The target is ribosomal RNA large subunit methyltransferase H from Zetaproteobacteria: MKLRLLVVGRGSRELAEFESRFDQRLRPFADFQVVELPEGRAKQPVQRKQEEAKQILTHAGKGFILFDERGALLESVKWAAHLERQAGNAQLDFVIGGADGVADEVRREAAACWSLSKLTLPHQLVRAIVLEQIYRAFTIIQGHPYHRV

The starting design is a 92-residue minibinder: GLFEVGINVNDSMEEQLEQTEQQMIALFKLMLKLDKAGMTPEMYGVLSRMLDTLAEIYDKVKMGESKESIQESVDKLKELAAELDEVVAANQ

The predicted pose of the binder on its target:
């Protein structure tokens, strides 16, 4: 299965080594890739999000899953179950929007919207958290339920 | 210990959010350090629960929950940090 994480913007310098290491940890489970999309350049947030939406919708495959604060909050076990159901698909794309969130069009085109918490987490941490959550889901699939206790 | 809990429920909401964000960064850096040294599944289990607890603290602070509710989660993080010390020591 080819697995991609499409992210608007660059990763945190502070967490770059962590993100790179966990990228490596995912490789045995899937053909995993992070795709960085350019931030919008417009001064107004609405226009900036519209620019970013064009990039997202051009690059994201059909059936992509959007990480969004309004999305469904899923436990790690349910994440693992979803990834396992998708194992027969050729590709699965996850999308993280920019600091301002995403235009409504991206939400409408997403196959599902998921959240990491009830409220927004600090944006610079979202990428690292998503990487860890995806890795955790694969370890659950492998029968390592270390998080249950 | 390997992880020093640094969230004070008596500080302002803004200070607590910053403290919690910095604690998440510190935890990711600790995960990296342990990964390089040979992180076991038991170590990762404790670390992942610590990350979940930090996310819970962040949500509680942002929602304006009581000091007692937030402190409960901070205490849970302290217990997990102590558990991590034990698990790491047992693997030396």
């Amino acid at each position: 299965m080819k697995l991609r994480l499409l992210v608007v913007g660059r990763g945190s310098r502070e967490l770059a080594e962590f993100e790179s290491r966990f990228d490596q940890r995912l490789r045995p489970f899937a053909d995993f890739q992070v795709v960085e999309l350019p931030e919008g350049r417009a001064k107004q947030p609405v226009q900036r999000k519209q620019e970013e939406a064009k990039q997202i919708l051009t690059h994201a495959g059909k059936g992509f899953i959007l990480f969004d604060e309004r999305g469904a909050l899923l436990e790690s076990v349910k994440w693992a179950a979803h990834l396992e159901r998708q194992a027969g698909n050729a590709q699965l794309d996850f999308v993280i929007g920019g600091a301002d969130g995403v235009a409504d069009e991206v939400r409408r085109e997403a196959a599902a919207c998921w959240s990491l918490s009830k409220l927004t987490l600090p944006h610079q941490l979202v990428r690292a958290i998503v990487l860890e959550q995806i890795y955790r889901a694969f370890t659950i699939i492998q029968g390592h339920p270390y998080h249950r206790v | 210990g390997l992880f020093e809990v640094g969230i004070n429920v008596n500080d302002s909401m803004e200070e607590q959010l910053e403290q919690t964000e910095q604690q998440m960064i510190a935890l990711f850096k600790l995960m990296l350090k342990l990964d390089k040294a040979g992180m076991t599944p038991e170590m990762y289990g404790v670390l992942s629960r610590m990350l979940d607890t930090l996310a819970e603290i962040y949500d509680k602070v942002k929602m304006g929950e009581s000091k007692e509710s937030i402190q409960e989660s901070v205490d849970k993080l302290k217990e997990l940090a102590a558990e991590l010390d034990e698990v790491v020591a047992a693997n030396q």

The binder meets the site with two helices. Helix 1 lays Met24, Ile25 and Phe28 over a hydrophobic patch that includes target Phe18, Leu125 and Ile129, and forms salt bridges with target Glu14, Glu17, Arg21 and Arg25. Helix 2 runs from target Tyr146, past Glu132 and Arg136, to the target loop spanning Ser117 to Pro122. All structures and outcomes here are computed predictions, untested by experiment.

## Trial 1: Met39→Asp

The predicted affinity of the Met39→Asp variant comes out behind the start, which remains the incumbent, or best design so far. Met39, in a binder loop, only grazes target Phe22 and Arg25. Aspartate gains a salt bridge to that arginine, but binder Asp35 already pairs with it, so crowding two acids together may cost more than the bridge returns.

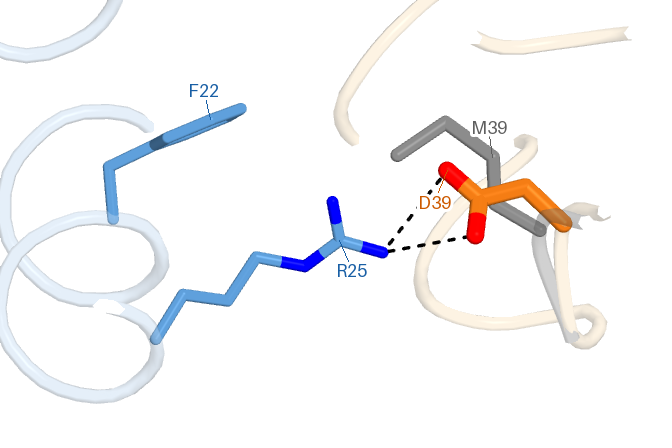
Met39→Asp beside target Phe22 and Arg25, with the old side chain gray, the new one orange and target residues blue. In every panel, a dashed line is a polar contact in that particular model; a bond that most other predictions lack is treated as absent in the text.

## Trial 2: Leu51→Trp and Tyr58→Thr

Leu51→Trp with Tyr58→Thr is a large predicted regression from the incumbent. Binder Leu51 rests against target Glu132, and Tyr58 against target Leu121 and Pro122. The variant cannot be placed reliably, so there are no new contacts to read. Tryptophan may be too bulky, threonine too short, or both.

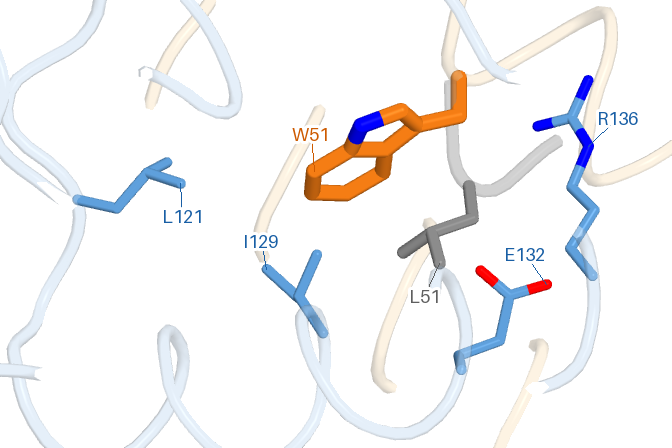
Leu51→Trp among target Leu121, Ile129, Glu132 and Arg136.

## Trial 3: Tyr44→Phe and Lys62→Gln

If you make Tyr44→Phe and Lys62→Gln, predicted binding goes up, and both changes carry forward. Phe44 gives up the tyrosine's hydrogen bond to target Glu132 and its contact with Tyr146, but stays against Phe22, Glu132 and Tyr135 and adds Arg136. Target Glu132 finds other partners, gaining a hydrogen bond from binder Ser48 and contact with binder Met31.

Gln62 still lies against target Leu119 and adds a hydrogen bond to the Thr120 backbone, a job that suits an amide. Either change could account for the gain.

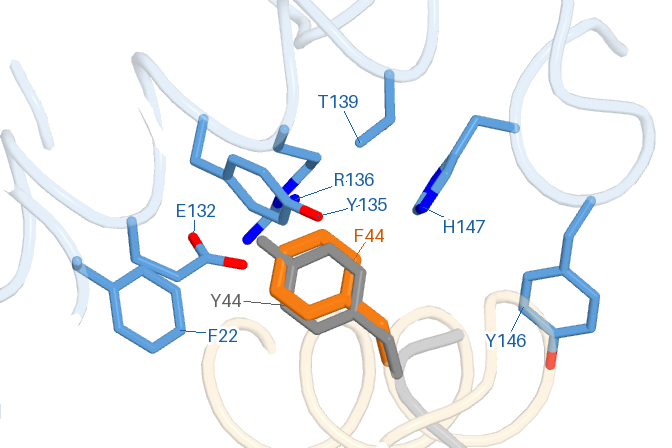
Tyr44→Phe with target residues including Phe22, Glu132, Tyr135 and Arg136.

## Trial 4: Phe44→Trp

For the Phe44→Trp variant, computed affinity declines, so phenylalanine stays. Tryptophan keeps the contacts with target Phe22, Glu132 and Tyr135 but loses Arg136. The larger ring probably fits this pocket less well.

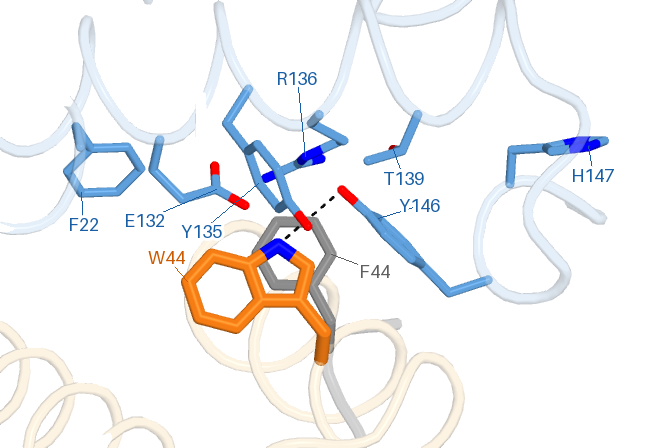
Phe44→Trp amid target Phe22, Glu132, Tyr135, Arg136 and their neighbours.

## Trial 5: Leu32→Val

The modelled affinity of the Leu32→Val variant comes out ahead, making it the incumbent. Both side chains touch target Glu17, Phe18 and Arg21, so the contacts don't explain the gain. Possibly the shorter valine lets helix 1 settle more comfortably.

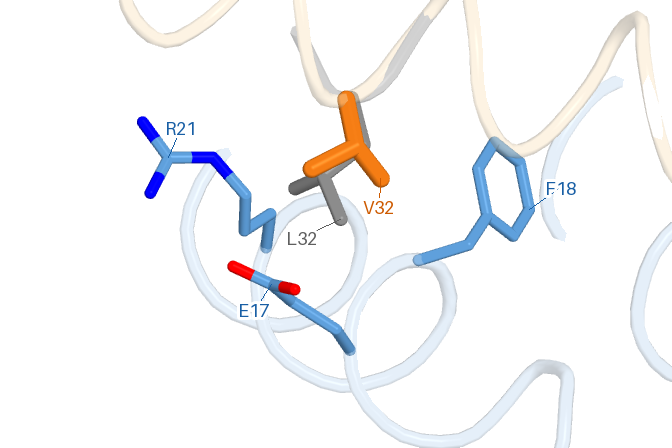
Leu32→Val facing target Glu17, Phe18 and Arg21.

## Trial 6: Tyr58→Phe

Tyr58→Phe makes no real difference to predicted binding, and the incumbent keeps tyrosine. Either ring lies against target Leu121 and Pro122, which suggests that the ring does the work and the hydroxyl adds little.

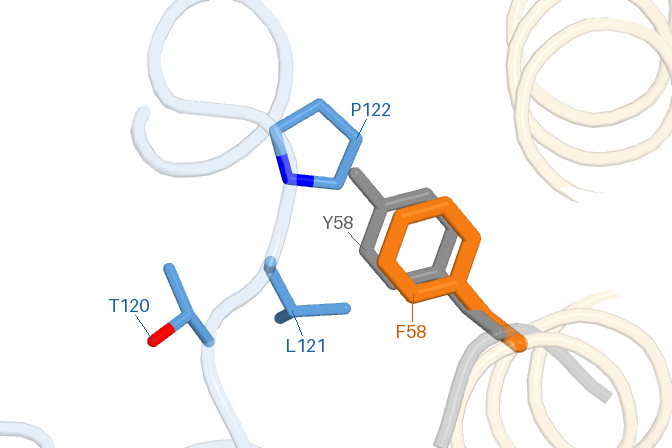
Tyr58→Phe beside target Thr120, Leu121 and Pro122.

## Trial 7: Met24→Val and Phe44→Leu

If you combine Met24→Val with Phe44→Leu, expected binding goes down sharply, and neither is kept. In the incumbent, Met24 touches target Leu125, while Phe44 sits among target Phe22, Glu132, Tyr135, Arg136 and His147. The variant has no dependable bound structure. Shrinking both hydrophobic side chains may leave gaps, though their effects can't be separated.

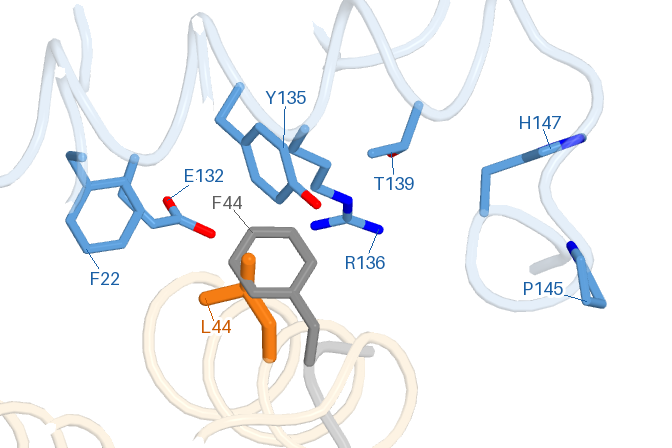
Phe44→Leu with target residues including Phe22, Glu132, Tyr135 and His147.

## Trial 8: Asp59→Leu

For the Asp59→Leu variant, predicted affinity declines, so aspartate stays. Binder Asp59 leans on target Lys118 and hydrogen-bonds to the backbone of Lys118 and Leu119. Leucine offers only packing against Leu119, apparently a poor trade where a loop has backbone groups available for bonding.

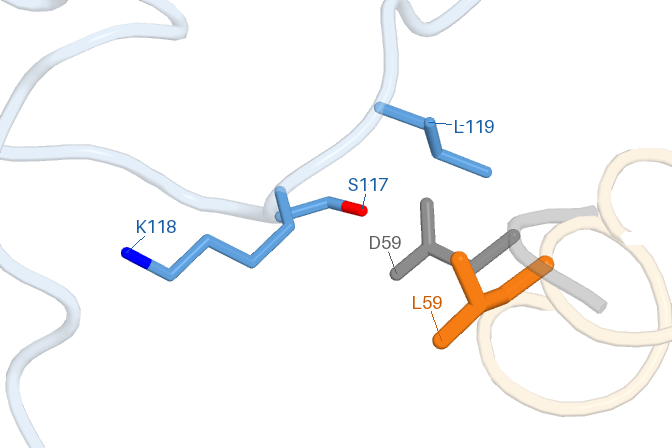
Asp59→Leu next to target Ser117, Lys118 and Leu119.

## Trial 9: Glu21→Val

The computed affinity of the Glu21→Val variant comes out about even, and the incumbent stands. Both residues touch target Pro122. Valine exchanges a hydrogen bond to target Gln124 for hydrophobic contact with Leu125, and the two may roughly cancel.

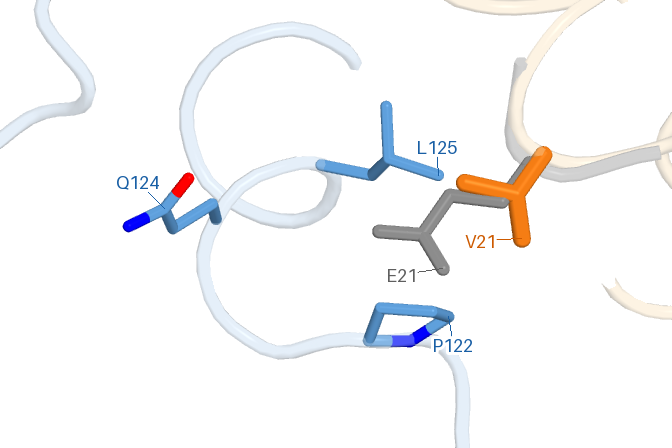
Glu21→Val near target Pro122, Gln124 and Leu125.

## Trial 10: Met39→Tyr and Gln62→Thr

Met39→Tyr with Gln62→Thr is a large regression in modelled binding, and both are dropped. The variant's position on the target is too uncertain to interpret. Tyrosine might crowd target Phe22 and Arg25, which methionine only brushes, while threonine might fall short of target Leu119 and the Thr120 backbone. Neither change is tested alone.

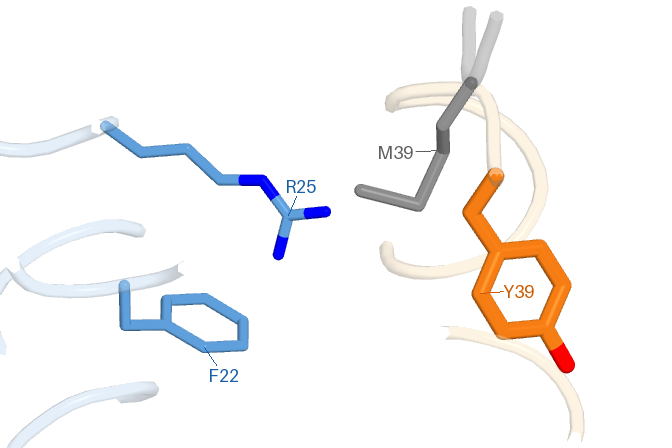
Met39→Tyr beside target Phe22 and Arg25.

## Trial 11: Asp35→Tyr

If you make Asp35→Tyr, predicted binding goes down steeply, so aspartate stays. Binder Asp35 nestles against target Arg21 and Arg25 and forms salt bridges with both. With tyrosine, no convincing bound arrangement emerges. Lost charge pairing is a likely cause, though the ring's bulk could also contribute.

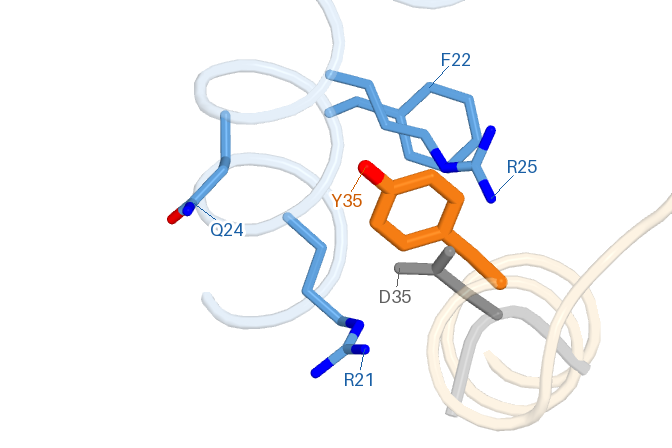
Asp35→Tyr, with the variant laid onto the earlier design's pose, near target Arg21, Phe22, Gln24 and Arg25.

## Trial 12: Glu42→Tyr

For the Glu42→Tyr variant, expected affinity holds about steady, and glutamate is retained. Binder Glu42 touches target Tyr146, whereas tyrosine lies against target Arg148 and hydrogen-bonds to it. One partner on this loop seems about as useful as the other.

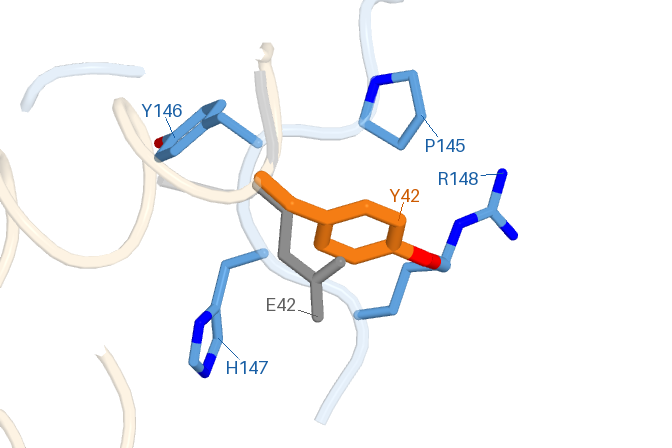
Glu42→Tyr along target Pro145, Tyr146, His147 and Arg148.

## Trial 13: Lys36→Ser

The predicted affinity of the Lys36→Ser variant comes out roughly level, leaving the incumbent in place. Lysine forms a salt bridge with target Glu17 and touches Arg21, while serine hydrogen-bonds to Arg21. The new bond may compensate, or the bridge may be worth little.

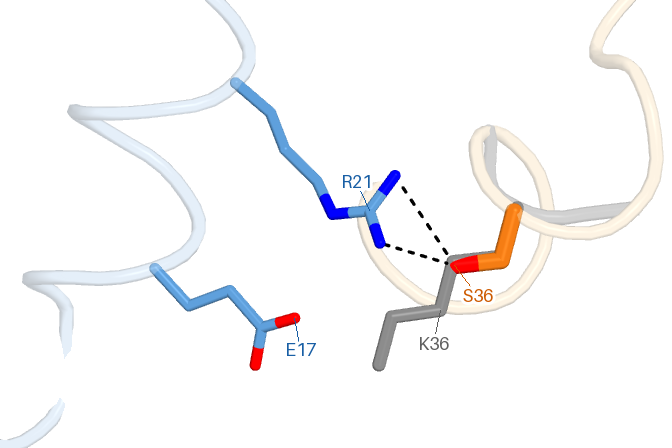
Lys36→Ser with target Glu17 and Arg21.

## Trial 14: Ala55→Ile

Ala55→Ile is a predicted improvement on the incumbent and carries forward. Alanine makes no consistent contact with the target. Isoleucine reaches target Ser117, Leu121 and Ile129, and binder Tyr58 gains contact with target Thr120. The larger side chain probably fills a mostly hydrophobic gap between the target's loop and helix.

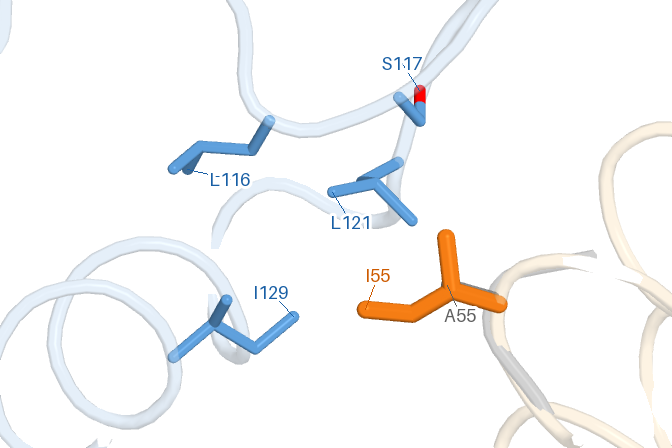
Ala55→Ile among target Leu116, Ser117, Leu121 and Ile129.

## Trial 15: Gly45→Ser

If you make Gly45→Ser, modelled binding stays about where it is, and glycine remains. Glycine only skims target Tyr146 and His147, while serine rests on Tyr146 and hydrogen-bonds to its backbone. That bond may merely repay the cost of taking those polar groups out of water.

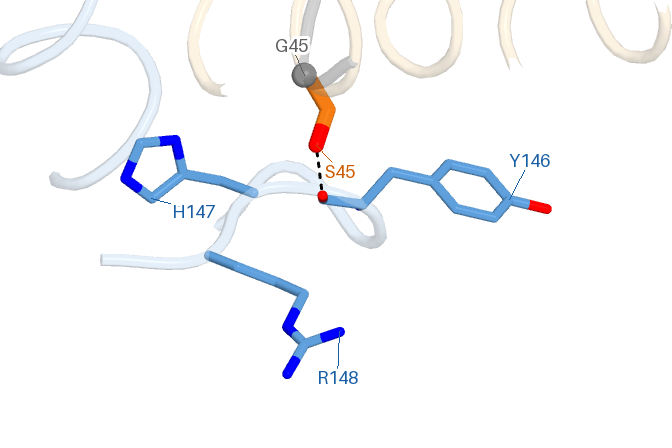
Gly45→Ser beside target Tyr146, His147 and Arg148.

## The best design and what the target wants

The best design carries Leu32→Val, Tyr44→Phe, Ala55→Ile and Lys62→Gln. It is predicted to bind far better than the start, with a confidently modelled interface.

Its sequence is: GLFEVGINVNDSMEEQLEQTEQQMIALFKLMVKLDKAGMTPEMFGVLSRMLDTLIEIYDKVQMGESKESIQESVDKLKELAAELDEVVAANQ

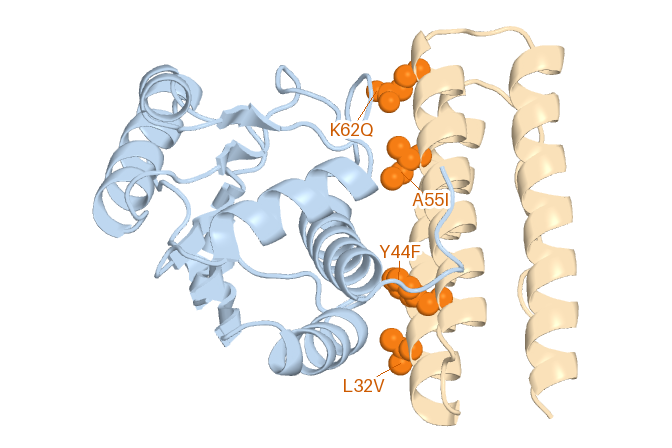
The final complex, with the target pale blue, the binder pale orange and side chains that differ from the start as orange spheres.

The predictions favor a hydrophobic centre with carefully sized side chains: valine over leucine at binder position 32, isoleucine over alanine at 55, and phenylalanine over tryptophan at 44. Binder Met24, Ile25, Phe28 and Met31 cover the patch around target Phe18 and Leu125, though none is varied alone. At binder position 58, either tyrosine or phenylalanine serves.

Around that centre, they favor binder Asp35 against target Arg21 and Arg25, and binder Asp59 against the backbone of target Lys118 and Leu119. Binder Gln62 bonds to the same loop, although its benefit is seen only together with Phe44. Binder positions 21, 36, 42 and 45 each tolerate the one alternative tried.

For predicted affinity, avoid replacing Asp35 or Asp59 with a bulky uncharged residue, or adding an acid at binder position 39. The pairs Trp51 with Thr58, Val24 with Leu44, and Tyr39 with Thr62 are also strongly disfavored in the binder, though which member does the damage is unresolved.